Q: The target is a putative bacterial sensory transduction regulator from Corynebacterium.

Target sequence: MSLPPVTNDRIEMALDSMGLHYERQSETVTQFSFDNATIVCATYPENALLHFFGMWHAVIGDDVLPDVTEFVASLNWNHFVPKHGVAISDDHRATVTADYYVFTNTGLSDDQLGMVVESSIRNIMLSFKDCEDRFPQLVHWTLVEEGA

Starting minibinder: MSREEFLEYKENAYKRLGERLRELHRHGFSRENIEFFKDQAQPIFEEIVEEIQEEDGDVDVDEYLDEFDREADKVLEELFGKR

A: All structures and binding outcomes here are computed predictions, not measurements.

Q: What does L17V do in the binder's first helix?

A: This mutant is predicted to bind about as well as the start, which remains the running best. Valine lies against the target's Phe80 as leucine does, so the shorter hydrophobic side chain seems sufficient. Nearby, the binder's Arg20 gains a hydrogen bond to target Ser119, while its Arg16 loses one to the backbone of target Trp77.

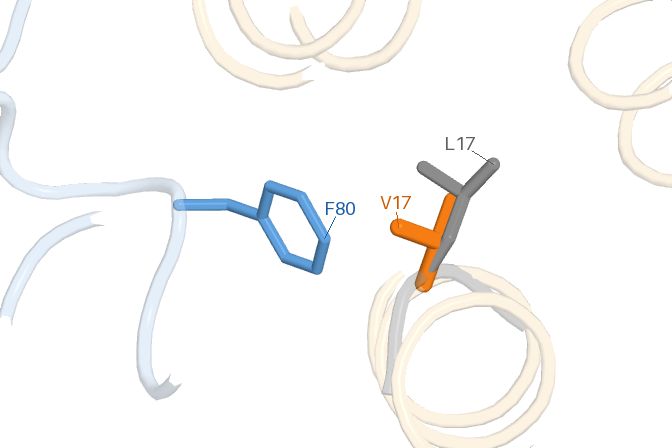
L17V beside target Phe80, with the old side chain in gray, the new one in orange and target residues in blue. Only one of the repeated predictions is pictured each time, with dashes for its possible hydrogen bonds; the text goes by what most predictions agree on, which may be fewer bonds.

Q: And M1Q, at the binder's N-terminus?

A: It is a far poorer predicted binder. Methionine rests on the target's Trp77, and with glutamine the binder cannot be placed reliably. A polar amide may be a poor partner for the indole ring, though that hardly explains so large an effect.

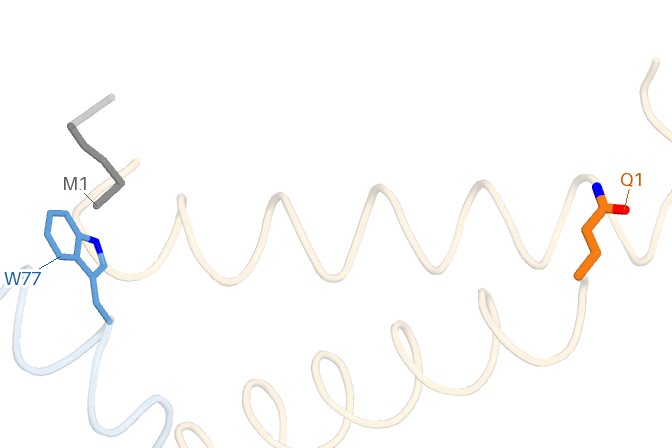
M1Q laid onto the earlier design's pose, near target Trp77.

Q: What about L24S in the first helix, with F36V, Q40R and E51R in the second?

A: The mutant is predicted to bind far worse, and its position on the target is uncertain. In the running best, Leu24 touches target Met115, Phe36 covers target Leu49 and Tyr101 through Phe103, and Gln40 hydrogen-bonds to the backbone of target Tyr101. Glu51 is peripheral. Shrinking hydrophobic side chains while replacing that amide could undo much of the fit, but no single swap can be blamed.

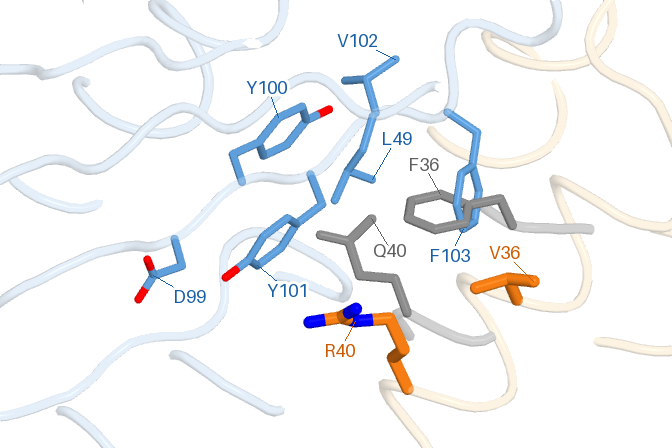
Q40R and F36V with target Leu49 and Asp99 through Phe103.

Q: How does R16K fare in the first helix?

A: Predicted binding is essentially unchanged, and the start stays the running best. Arginine hydrogen-bonds to the backbones of target Trp77 and Asn78 and leans on Asn78. Lysine keeps only the bond to Asn78, suggesting that arginine's extra contacts add little.

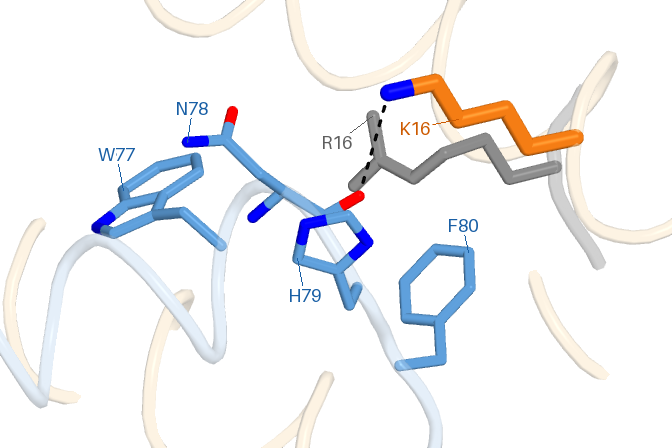
R16K beside target Trp77, Asn78, His79 and Phe80.

Q: What happens with E51D in the second helix?

A: It is predicted to bind about the same and is not kept. Glutamate only grazes the target's Ala73 and Trp77, so little seems lost when the shorter aspartate makes no lasting contact.

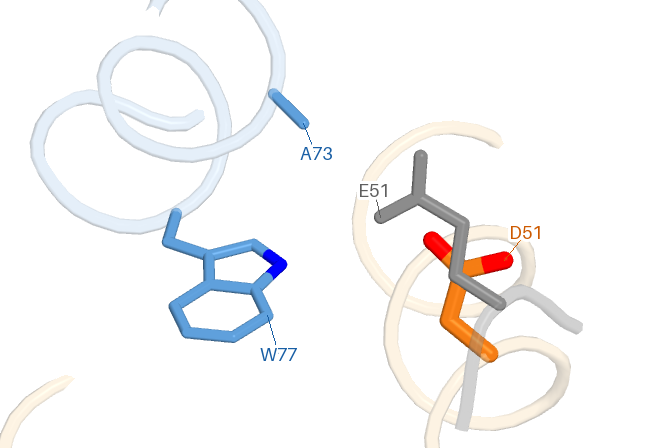
E51D near target Ala73 and Trp77.

Q: Suppose R16Q, R20K, F37R and E47Q come together, across the first two helices?

A: That gives a far poorer predicted binder, with no dependable placement. The swaps remove Phe37, which sits on target Val81 and Tyr100, and Glu47, which forms a salt bridge with target Lys83. They also replace the hydrogen-bonding Arg16 and the marginal Arg20. A charge beside Val81 may be costly, but the effects cannot be separated.

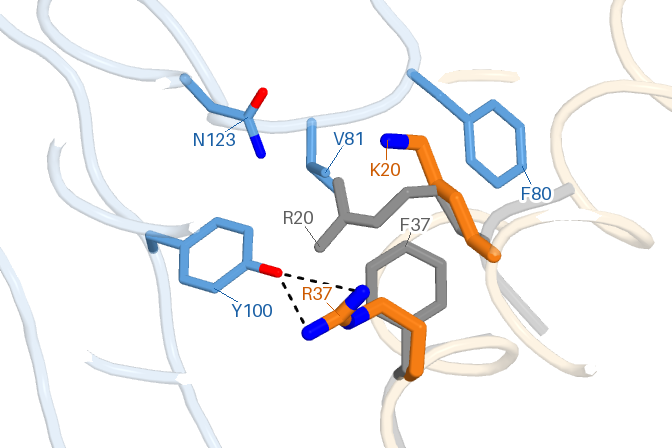
F37R and R20K with target Phe80, Val81, Tyr100 and Asn123.

Q: What does Q40N do in the second helix?

A: This mutant is predicted to bind far worse. Glutamine lies along the target's Tyr100 and Tyr101 and hydrogen-bonds to the Tyr101 backbone, whereas asparagine just brushes Tyr101. Both carry an amide, so reach is the likely issue: asparagine is one methylene shorter.

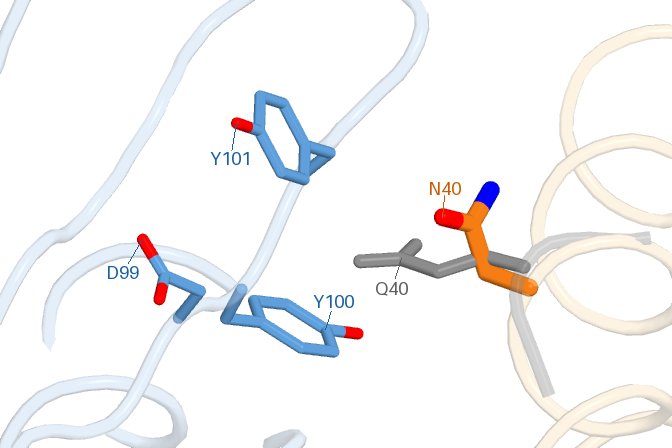
Q40N beside target Asp99, Tyr100 and Tyr101.

Q: And S30A, in the loop between the first two helices?

A: It is a better predicted binder and becomes the running best. Neither serine nor alanine holds a contact with the target, so the effect looks indirect. The binder's Asn33 gains a hydrogen bond to target Thr106, while its Ile44 slips off target Asn76. Alanine may subtly reposition the start of the second helix.

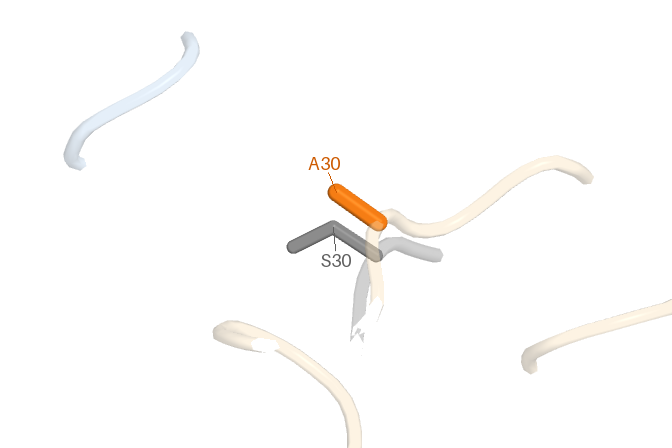
S30A, with no target residue close enough to be drawn.

Q: With Ala30 in place, what does F37M do?

A: The mutant is predicted to bind worse. Phenylalanine touches both Val81 and Tyr100 on the target, but methionine keeps only Tyr100, and the binder's Ile52 loses touch with target Trp77. The flexible chain apparently gives up some of the ring's coverage without adding a hydrogen bond.

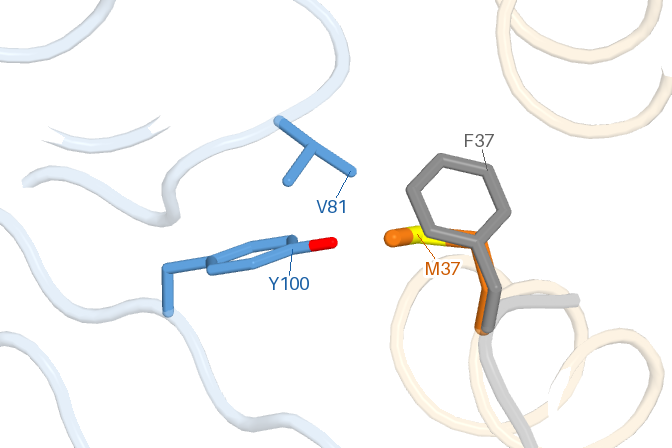
F37M beside target Val81 and Tyr100.

Q: How about H27K, at the end of the first helix?

A: It is predicted to bind far worse, and the contacts do not show why. Like histidine, lysine rests on target Met115 and hydrogen-bonds through its backbone to target Gln112. Elsewhere, binder Ile44 regains target Asn76 and binder Ile52 leaves target Trp77. Possibly a ring suits the Met115 surface better than a flexible, charged chain.

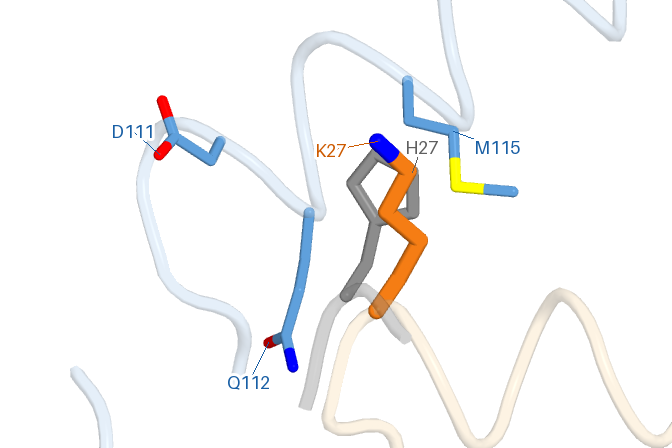
H27K with target Asp111, Gln112 and Met115.

Q: What comes of R16M, H27Y, I48V and Y64T, spread over all three helices?

A: Together they make a better predicted binder, and all four enter the running best. Tyr27 preserves histidine's contacts with target Gln112 and Met115. Val48 stays on target Trp77 and adds Asn76, while Met16 gives up arginine's hydrogen bond and only skims target Asn78 and Phe80. Position 64 stays clear of the target. The binder's Gln40 and Ile44 also pick up target Val81 and Asn76, respectively. Closer packing may explain the gain, but no one swap can take the credit.

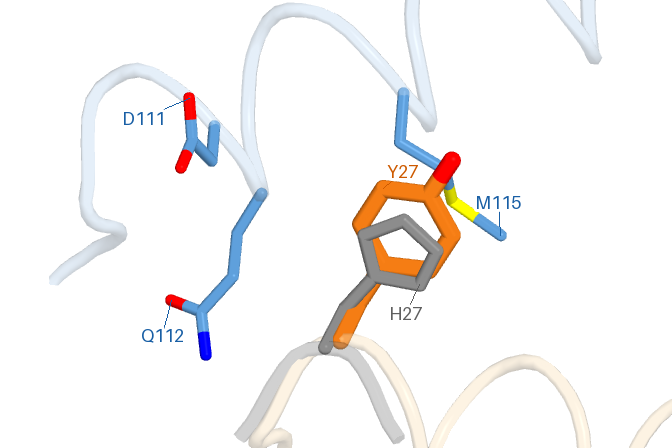
H27Y with target Asp111, Gln112 and Met115.

Q: What if Y27F and the neighbouring loop swap G28D are combined with E51L and E55D?

A: The result is a far poorer predicted binder, without a trustworthy bound arrangement. In the running best, the backbones of Tyr27 and Gly28 hydrogen-bond to target Gln112, Glu51 now hydrogen-bonds to target Trp77, and Glu55 lies at that ring's edge. Leucine cannot make glutamate's bond, and replacing glycine may strain the turn, though either explanation is tentative.

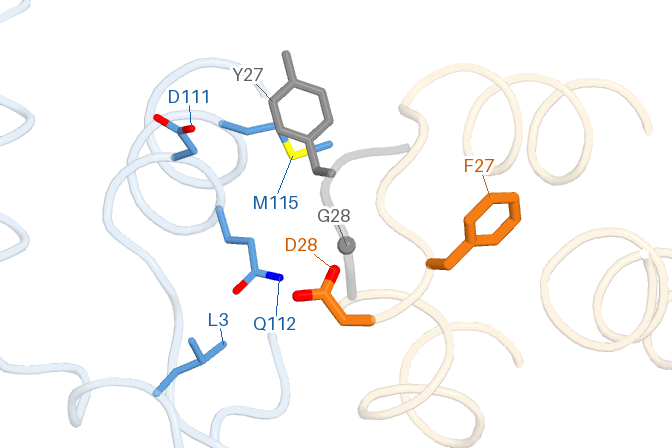
Y27F and G28D laid onto the earlier design's pose, with target Leu3, Asp111, Gln112 and Met115.

Q: How do L17T, L24R, F37Y and Q40L fare together?

A: This mutant is predicted to bind far worse. Thr17 scarcely reaches target Phe80, which binder Phe68 also leaves. Tyr37 keeps target Val81 but loses Tyr100, and Leu40 retains only a nonpolar contact with target Tyr101, without the backbone hydrogen bond. There are gains: Arg24 stays on target Met115 and hydrogen-bonds to Tyr100, binder Tyr9 bonds to the target's Trp77 backbone, and binder Met16 settles on target His79 and Phe80. These apparently do not compensate. The loss of the amide at 40 is a plausible contributor, given Q40N.

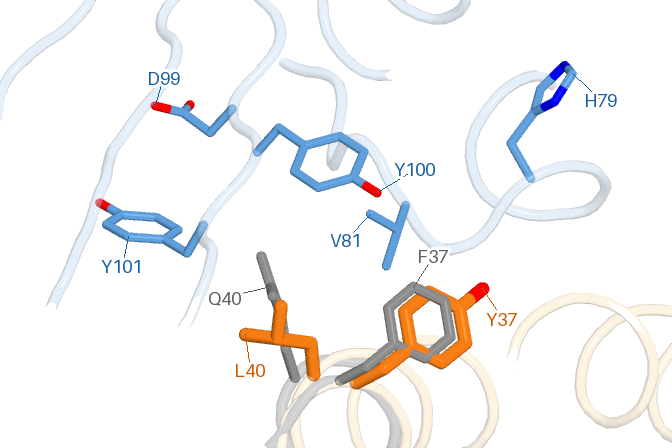
Q40L and F37Y with target His79, Val81, Asp99, Tyr100 and Tyr101.

Q: What about L21M in the first helix with F37Q in the second?

A: The pair is predicted to bind better, and both swaps join the running best. Gln37 gives up phenylalanine's contact with target Val81 but still lies on Tyr100, and it adds hydrogen bonds to Tyr100 and the Tyr101 backbone. Val81 now meets the binder's Arg20 instead of its Gln40, and binder Met16 sits closer on target Phe80. An amide plausibly satisfies polar groups that phenylalanine and methionine cannot. Position 21 has no steady target contact with either side chain, but an indirect contribution remains possible.

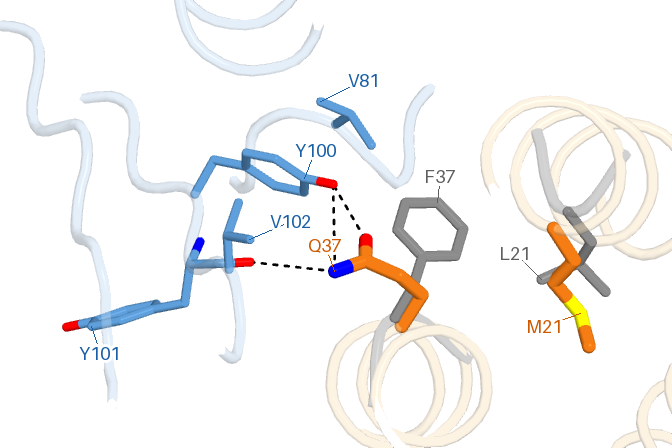
F37Q and L21M with target Val81, Tyr100, Tyr101 and Val102.

Q: And M1V, Y9K, N12S and E51F?

A: They yield a far poorer predicted binder. Val1 and Phe51 both lose target Trp77, including glutamate's hydrogen bond, and Ser12 loses asparagine's faint contacts there and at target Asn78. Lys9 still touches Trp77 and adds a hydrogen bond to Asn78, and binder Phe6 moves onto Trp77. Farther along, the binder's Met16, Arg20 and Gln40 each shed packing. Disturbing the cluster around Trp77 may therefore unsettle the wider interface.

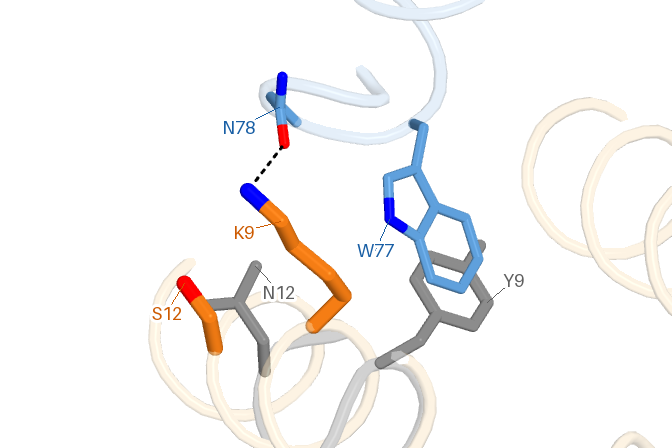
Y9K and N12S beside target Trp77 and Asn78.

Q: What does L7E, in the first helix, do alongside G28D?

A: The mutant is predicted to bind worse. Position 7 stays off the target, and Asp28 keeps glycine's backbone hydrogen bond to target Gln112. The only contact lost is between binder Arg20 and target Val81. The added negative charge or a less accommodating turn could matter, but the contacts leave the cause open.

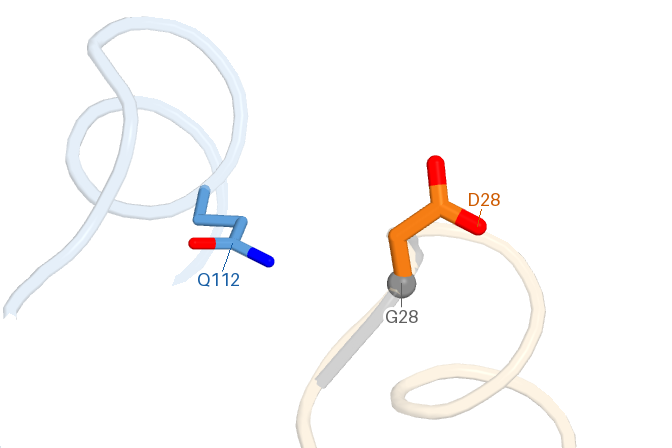
G28D beside target Gln112.

Q: How do M16H, L17Q, F29G and Q40W turn out?

A: This combination is predicted to bind far worse, and its docking is uncertain. In the running best, Met16 and Leu17 help enclose target Phe80, while the loop residue Phe29 covers target Leu108, Gln112 and Val116. The swaps make the first patch more polar, strip the side chain from the second, and put a bulky ring where Gln40 bonds to the target backbone. Any of these could contribute.

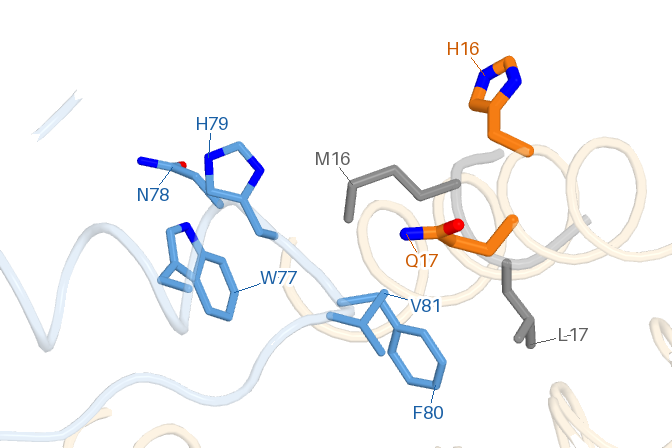
M16H and L17Q with target Trp77, Asn78, His79, Phe80 and Val81.

Q: What about Y9F in the first helix with F68L in the third?

A: It is a far poorer predicted binder. Phe9 still sits on target Trp77, but Leu68 no longer reaches target Phe80. The binder's Gln37 also loses its packing on target Tyr100 and its bond to the Tyr101 backbone, and binder Arg20 shifts from target Val81 to Ser119. The ring at 68 may both contact Phe80 and brace the helices, although losing the Tyr9 hydroxyl could also matter.

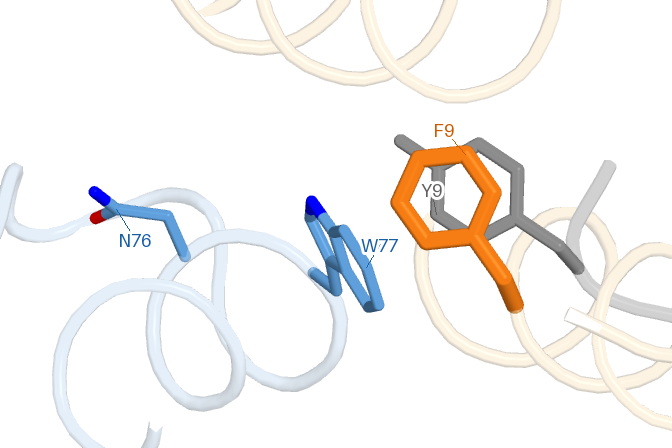
Y9F beside target Asn76 and Trp77.

Q: Which design is best overall?

A: It is the mutant carrying R16M, L21M, H27Y, S30A, F37Q, I48V and Y64T. It is predicted to bind far better than the start, with a confidently modelled interface.

Its sequence is: MSREEFLEYKENAYKMLGERMRELHRYGFARENIEFQKDQAQPIFEEVVEEIQEEDGDVDVDETLDEFDREADKVLEELFGKR

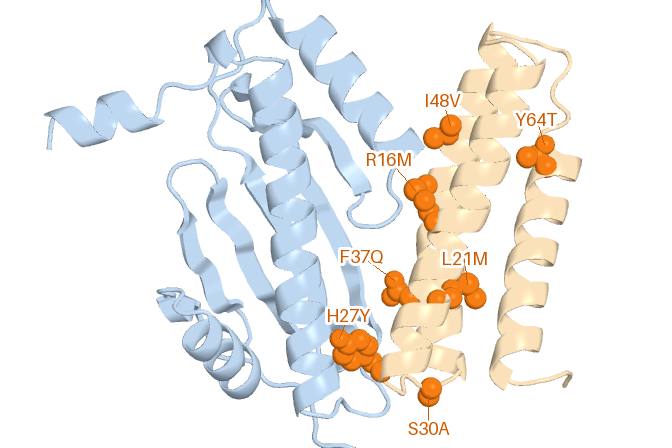
The whole final complex, with the target in pale blue, the binder in pale orange and side chains that differ from the start as orange spheres.

Q: What does this target want from a binder?

A: The predictions favor nonpolar cover for the target's Trp77 and Phe80. The binder's Met1, Tyr9, Val48 and Ile52 surround Trp77, with Glu51 adding a hydrogen bond. Its Ala13, Met16, Leu17, Ala41, Ile44, Phe45 and Phe68 enclose Phe80, and valine is tolerated at 17.

Along the target strand from Tyr100 to Phe103, they favor the binder's aromatic Phe36 beside glutamines at 37 and 40, whose amides reach the Tyr101 backbone. Near target Gln112, Met115 and Val116, the preferred binder has Leu24, a ring such as tyrosine at 27, and a Gly28, Phe29, Ala30 loop.

The clearest swaps to avoid, each tested alone, are glutamine at 1, lysine at 27, asparagine at 40 and, less severely, methionine at 37. Aspartate at 28 and smaller side chains at 29, 36 or 68 also accompany poorer predicted binding, but only in combinations, so those warnings are less certain.